The target was the ribosomal RNA small subunit methyltransferase G of Acidithiobacillaceae, an enzyme of the family that methylates a guanine in 16S ribosomal RNA. The chain used may be a single domain of the protein, and its sequence was: MDGNALRQSLDQGLLAMDLDQEISPQARERLLRYLAELMSWNRTHNLTAIRDPSAAVYRHLLDSMALLPFLPKDRPVYDIGSGAGLPGIPLAVARPQQPFVLVEPAGKRVAFLRHVLSLLGLEQVEVRAQRAEELRYVDGMVLVSRATAELAEFLVMTQSCLQPGVALLLAKGPSWAEEMSRLPPDWAARFVAQPLTVPGQPPRFALCAELESAASSSHWSVPPAVGIL

The binder was a nanobody of 118 residues, which started as: QVQLVESGGGLVQAGGSLRLSCVVSGSLSGVKAAGWYRQAPGKQRELVAAILSDGSTIYVDSVKGRFTISKDNAKKTVYLQMNSLKPEDTADYFCNLLRLRRRIENVWGQGTQVTVSS

Co-folded model of the target and the binder:
Amino acid sequence: MDGNALRQSLDQGLLAMDLDQEISPQARERLLRYLAELMSWNRTHNLTAIRDPSAAVYRHLLDSMALLPFLPKDRPVYDIGSGAGLPGIPLAVARPQQPFVLVEPAGKRVAFLRHVLSLLGLEQVEVRAQRAEELRYVDGMVLVSRATAELAEFLVMTQSCLQPGVALLLAKGPSWAEEMSRLPPDWAARFVAQPLTVPGQPPRFALCAELESAASSSHWSVPPAVGIL
Amino acid sequence: QVQLVESGGGLVQAGGSLRLSCVVSGSLSGVKAAGWYRQAPGKQRELVAAILSDGSTIYVDSVKGRFTISKDNAKKTVYLQMNSLKPEDTADYFCNLLRLRRRIENVWGQGTQVTVSS
């Protein structure tokens, strides 16, 4: 990989996204080192469909960083279905003082995650080799995801965590409105869609919610009725 | 606390224009995004347009080229210029602010009704 060209692409993207003052030179070096390891392991582990490092700067690093303006500080972040560590690892590199948990059940991906965390020295990041359904509520959790599961399915998978004081920050492609339409109205009303803009890339959206005690929160007919409230 | 007050709605003939205003009372500290949503009778509230703190904007396809979102930070106001209005634009229009402090705060206004007659 041409490290200078990838640095320039990252720097230009961060500037265009108004993130240049938030991401230190040291953090940028960690992002590029993460990307190099991802591309290297991808040759034998099929961790991502994106094989071009230049494309991965935009579609992986910058796409993950687009969530940063919406990510609460001083709360534990849970990357549900983290896969190759996206968006969790890029966000954790940007937030070295914030605790992160990468939730991923697949052994090959877990091996990669543990390797990269050790290599980057990200001591605030924990890998949990488990299914999302096995997570337990922690006060103040922020659930993040780039996972491909449909929104309704994601809420069912994470229902054990869905209590007041939990935030959700879910990155979605153009199908987000269709996925929202399949939710019960009271759940759909909890989400606000915010654009995620990456230079030269198709629009993506963050579905943002902060769960609160509300009279109507008991109306979801599937997960909240099952011992959570 | 932050409060939002919308104005500028009303009855207009198809092809006409309206400008909605959303005045923010309170601090703009932590504001990351502002947007306009609408809700027609019997439908879910839907995004119309959003503007991020970096000035980037997005519009749903049904309003592209006809609606423009903008902001004036000195006046603490978010605008939606609506041109070439159609009867299907009839809805309650709501202003939203996303504030990021310790929590993700979605602040909503009370809404302003827009009615487009054919």

Both chains are numbered sequentially as shown, not by an antibody scheme. The structures were modelled, and whether a substitution raised, lowered or preserved binding was likewise judged by computation, not by measurement.

The site on the target combined a greasy surface with a charged rim. Phe70, Pro72, Ala167, Val192, Pro195, Phe205 and Cys208 supplied most of the nonpolar surface, while Lys73, Asp74, Arg75, Glu210 and Glu212 supplied the charge. In the starting model, the binder's CDR3 carried much of the interface: Leu98, Leu100 and Ile104 lay against the nonpolar surface, and Arg103 formed salt bridges with Glu210 and Glu212. In CDR2, Ala50, Leu52 and Ile58 gathered around Pro195. Framework residues Tyr37, Leu47 and Trp108 added contacts at the edge, to Val192 and Trp176.

The first variant carried Ile104Leu, in CDR3. In the parent, Ile104 rested against Pro72, and its backbone hydrogen-bonded to Glu210. Binding by the Ile104Leu variant was predicted to trail that of the parent by a wide margin, and the starting design remained the parent. The model gave no reliable placement for the variant, so its contacts could not be read. Leucine matches isoleucine in size and greasiness, which suggests that the shape of the side chain mattered here.

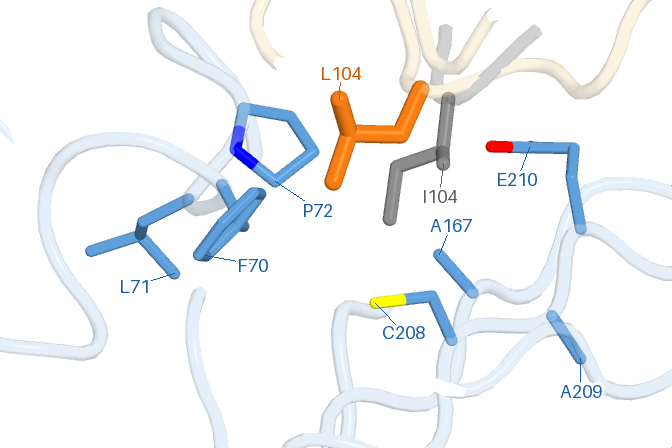
Close-up of Ile104Leu laid onto the earlier pose, with the old side chain in gray, the new one in orange and target residues including Phe70, Pro72, Ala167, Cys208 and Glu210 in blue. The close-ups each come from a single predicted structure, whose polar contacts are dashed; some don't hold up in repeat predictions, and the text doesn't count them.

The second variant combined two CDR3 substitutions, Leu98Ile and Leu100Ile. Leu98 had touched Phe70, Gln194 and Cys208, and Leu100 had touched Phe70, Leu71 and Pro72. With both in place, target binding was predicted to be enhanced, and this variant became the parent. Ile98 kept Gln194 and Cys208, and Ile100 kept Phe70 and Pro72. Elsewhere, the backbone of Arg101 gained a hydrogen bond with that of Lys73, and Ile104 reached Ala167. Since size and greasiness were unchanged, a better fit of shape is the likelier reason, although the two substitutions were not separated.

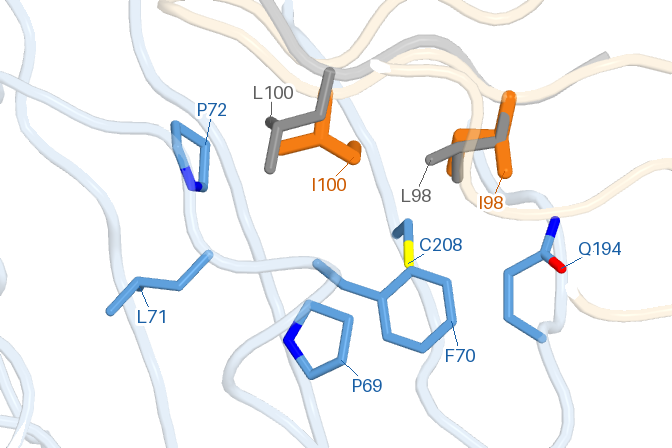
Close-up of Leu98Ile and Leu100Ile, with target residues Pro69, Phe70, Leu71, Pro72, Gln194 and Cys208.

The next variant paired Asn96Leu with Ile104Tyr, both in CDR3. Asn96 had made only slight contact with Val192 and Gln194, whereas Ile104 lay against Pro72, Ala167 and Cys208 and kept its backbone bond to Glu210. All told, the variant was computed to bind the target far more weakly, and the parent stood. Again no trustworthy pose emerged. Tyrosine is much larger than isoleucine and may have been too bulky for position 104, but Asn96Leu could also have contributed.

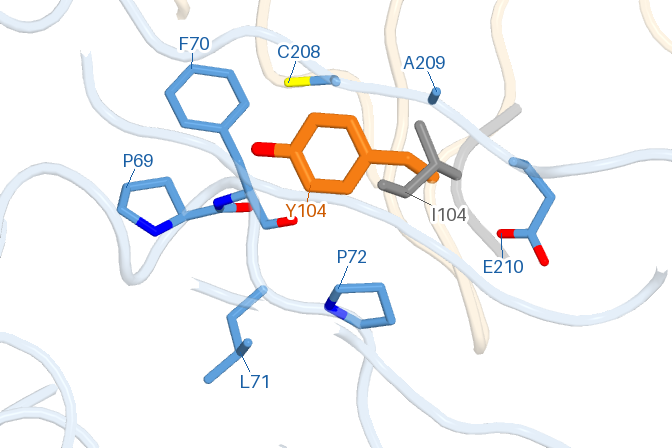
Close-up of Ile104Tyr laid onto the earlier pose, with target residues including Phe70, Pro72, Cys208 and Glu210.

Asn106Lys was then tested near the end of CDR3, where Asn106 had packed against Val192. The expected consequence of Asn106Lys was weakened binding, so the parent was kept. The loss came despite new contacts: Lys106 stayed on Val192 and hydrogen-bonded to the backbone of Ala189 and Arg190. Meanwhile, the binder's Ile98 gave up Cys208 for Val192. Placing a positive charge close to the target's Arg190 may have been unfavorable.

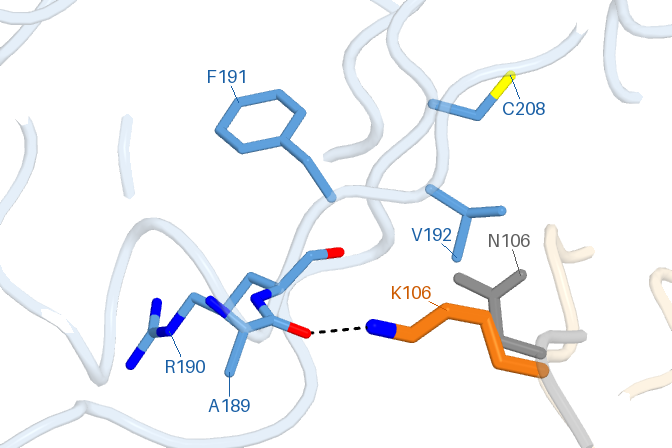
Close-up of Asn106Lys, with target residues Ala189, Arg190, Phe191, Val192 and Cys208.

Arg101Gly removed a whole side chain from CDR3. In the parent, Arg101 had met the target only through its backbone, which hydrogen-bonded with the backbone of Lys73. Looking at Arg101Gly, the predicted verdict on binding was favorable, and the variant became the parent. Gly101 kept the backbone bond, and the neighboring Arg102 came to rest against Asp74. One plausible reason is that a positive charge was taken away from the vicinity of the target's Lys73.

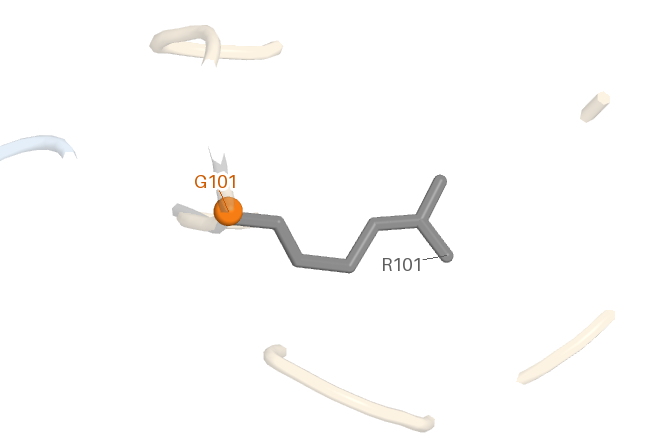
Close-up of Arg101Gly, in which no target residue is close enough to be drawn.

The following variant joined Asn96Asp to Ile98Gln. Asn96 still made only slight contact with Val192 and Gln194, while Ile98 lay against Phe70, Gln194 and Cys208. With these in place, the binder was expected to bind the target much worse, and the parent was unchanged. The model offered no dependable pose to inspect. A polar glutamine among nonpolar neighbors is a likely handicap, but the added negative charge at position 96 could not be excluded as a cause.

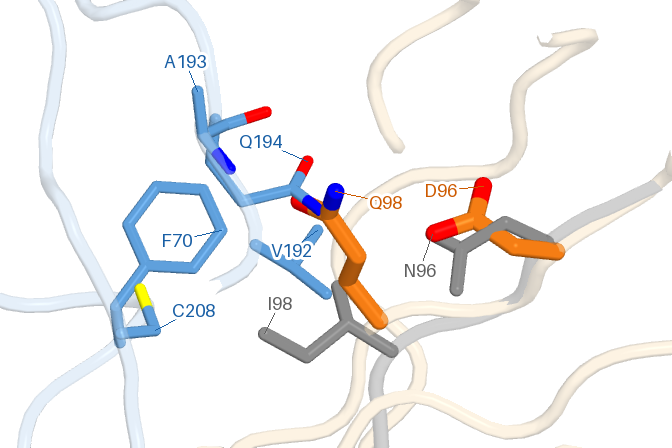
Close-up of Asn96Asp and Ile98Gln laid onto the earlier pose, with target residues Phe70, Val192, Ala193, Gln194 and Cys208.

Ile98Leu and Gly101Lys were introduced together next. Ile98 had its contacts with Phe70, Gln194 and Cys208, and Gly101 its backbone bond with Lys73. Binding by this variant was predicted to trail that of the parent, which was retained. Leu98 lost Cys208, while Lys101 kept the backbone bond. Further away, Tyr37 lost its hydrogen bond to the backbone of Ala193, Ala50 its contact with Pro195, and Trp108 its contact with Val192. A positive charge restored near Lys73 may have contributed, but the pair leaves the cause open.

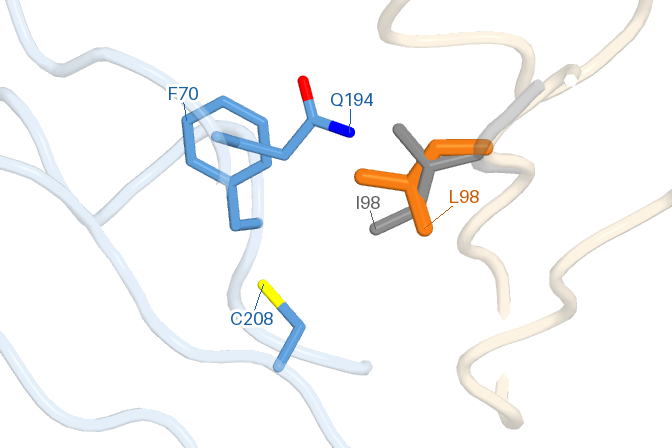
Close-up of Ile98Leu, with target residues Phe70, Gln194 and Cys208.

In CDR2, Leu52Met replaced a leucine that had packed against Pro195. For this variant, target binding was predicted to be preserved, and the parent stayed as it was. Met52 held Pro195 and also touched Phe70. Both side chains are nonpolar and of similar size, which fits the small effect.

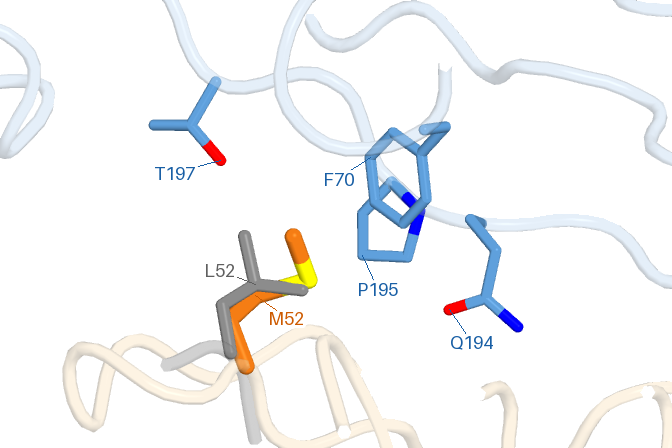
Close-up of Leu52Met, with target residues Phe70, Gln194, Pro195 and Thr197.

Arg103His altered the charged end of CDR3, where Arg103 had packed on Glu210 and formed salt bridges with Glu210 and Glu212. All told, the variant was computed to bind the target no differently, and the parent was kept. His103 still packed on Glu210 and hydrogen-bonded to it, but the salt bridges were gone. The remaining polar contact with Glu210 may have been enough to offset their loss.

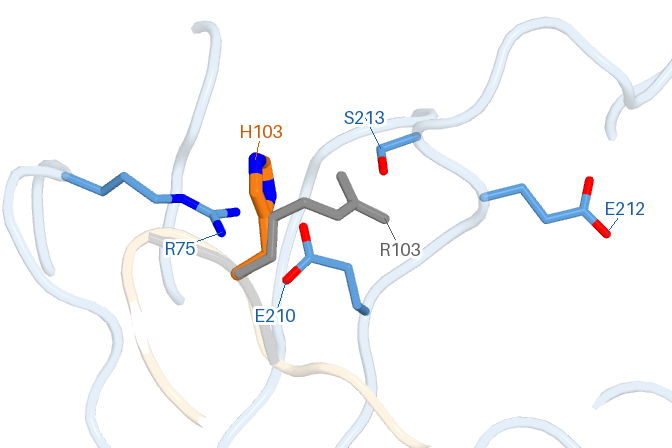
Close-up of Arg103His, with target residues Arg75, Glu210, Glu212 and Ser213.

Two CDR2 substitutions, Asp54Glu and Ser56Val, were made together. Asp54 had packed against the target's Asp18, and Ser56 had only grazed Thr197. The expected consequence of the pair was preserved binding, with no change of parent. Glu54 still lay against Asp18, and Val56 packed more fully on Thr197. The acidic character at position 54 was unchanged, and the extra contact at 56 seems to have counted for little.

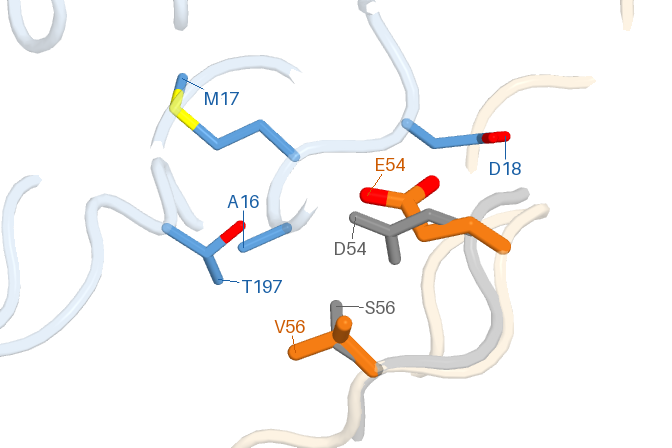
Close-up of Asp54Glu and Ser56Val, with target residues Ala16, Met17, Asp18 and Thr197.

Arg102Lys tested the CDR3 residue beside Asp74. Arg102 had packed on Asp74 and hydrogen-bonded to its backbone, while its own backbone bonded to Arg75. Looking at Arg102Lys, the predicted verdict on binding was neutral, and the parent remained. Lys102 lost the bond to the backbone of Asp74 but kept the packing and the backbone bond to Arg75, which may be the part that mattered.

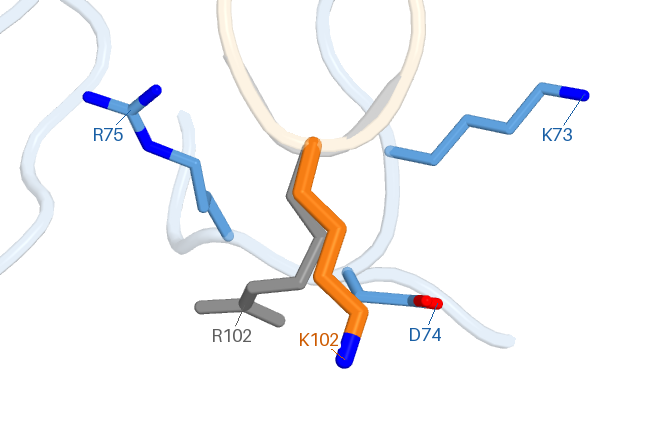
Close-up of Arg102Lys, with target residues Lys73, Asp74 and Arg75.

Ile58Tyr returned to CDR2, where Ile58 in the parent packed against Pro195. With Ile58Tyr in place, the binder was expected to bind the target much better, and the variant became the parent. Tyr58 kept Pro195 and added Phe205. The larger aromatic side chain probably covered more of this nonpolar surface than isoleucine could.

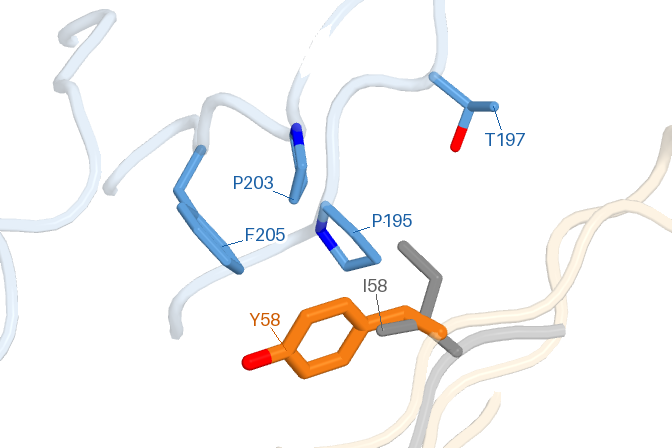
Close-up of Ile58Tyr, with target residues Pro195, Thr197, Pro203 and Phe205.

Ala33Ile enlarged a small CDR1 residue that had made only slight contact with Phe70 and Gln194. Binding by the Ala33Ile variant was predicted to trail that of the parent by a wide margin, and the parent was kept. Ile33 itself packed on Phe70, Gln194 and Pro195. However, Ile98 lost Phe70 and Cys208 while gaining Val192, and Ile104 lost Ala167. The added bulk probably disturbed the CDR3 side chains.

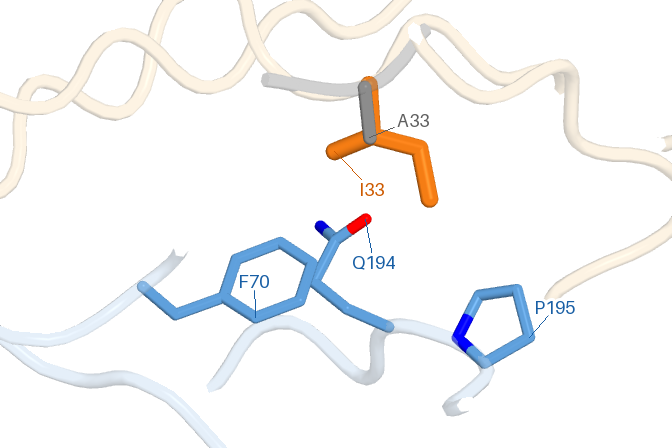
Close-up of Ala33Ile, with target residues Phe70, Gln194 and Pro195.

Arg102Gln revisited the residue that had packed on Asp74, bonded to its backbone, and bonded through its own backbone to Arg75. Target binding was again predicted to be preserved, and the parent did not change. Gln102 kept the packing and the backbone bond to Arg75, and hydrogen-bonded to the side chain of Asp74. A positive charge therefore seemed dispensable at this position.

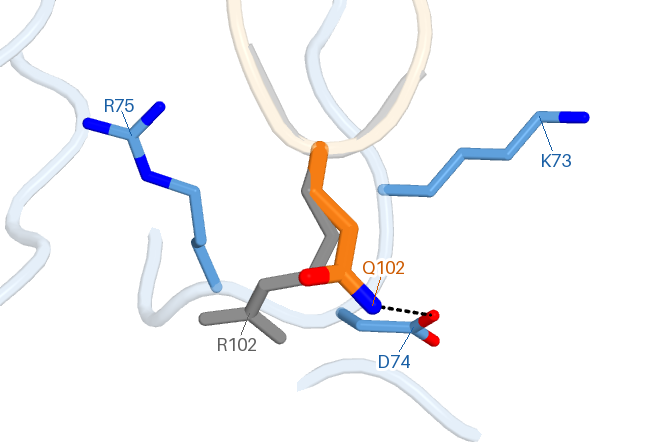
Close-up of Arg102Gln, with target residues Lys73, Asp74 and Arg75.

Ile98Trp placed a large aromatic residue where Ile98 had touched Phe70, Gln194 and Cys208. All told, the variant was computed to bind the target far more weakly, and the parent was retained. The contacts alone do not explain this: Trp98 kept all three, added Val192 and Ala193, and hydrogen-bonded to Gln194, while Ser56 bonded to Thr197. Tryptophan may simply have been too large for the space.

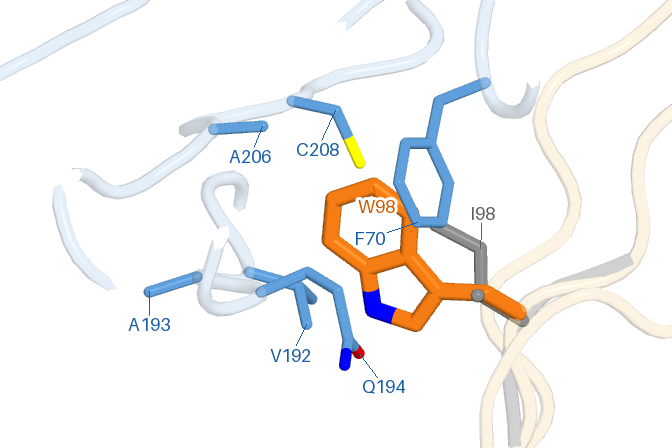
Close-up of Ile98Trp, with target residues Phe70, Val192, Ala193, Gln194, Ala206 and Cys208.

The overall best was thus the Ile58Tyr variant, which also carried Leu98Ile, Leu100Ile and Arg101Gly. It was predicted to bind far better than the starting design, and its sequence was: QVQLVESGGGLVQAGGSLRLSCVVSGSLSGVKAAGWYRQAPGKQRELVAAILSDGSTYYVDSVKGRFTISKDNAKKTVYLQMNSLKPEDTADYFCNLIRIGRRIENVWGQGTQVTVSS

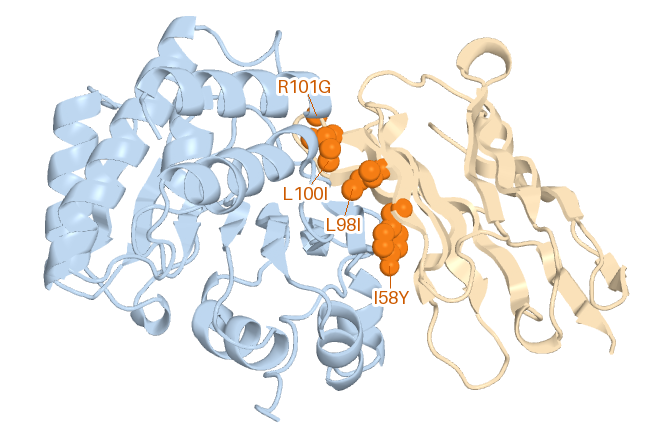
The whole final complex, with the target in pale blue, the binder in pale orange and the side chains that differ from the start as orange spheres.

Taken together, the predictions favor a binder that fills the nonpolar surface closely without crowding it. Position 58 should carry a large aromatic side chain, since tyrosine reached both Pro195 and Phe205. Position 98 should carry isoleucine: tryptophan alone was strongly disfavored, and glutamine and leucine also fared worse, though each came with a second substitution. Isoleucine is likewise favored at 104, where leucine failed alone and tyrosine failed in a pair. At 100, isoleucine is supported only jointly with the change at 98. Position 33 should stay small, and a lysine at 106 is best avoided.

Along the charged rim, the predictions favor glycine at 101, with its backbone bonded to Lys73. Lysine there is doubtful, having been tried only alongside Ile98Leu. Position 102 tolerated arginine, lysine or glutamine, all of which kept contact with Asp74 and the backbone bond to Arg75. Position 103 accepted arginine or histidine, both able to engage Glu210. Leucine and methionine served equally at 52, and the joint changes at 54 and 56 made no predicted difference. These positions offer room for variation, whereas 33, 58, 98 and 104 appear to demand the closest match to the target.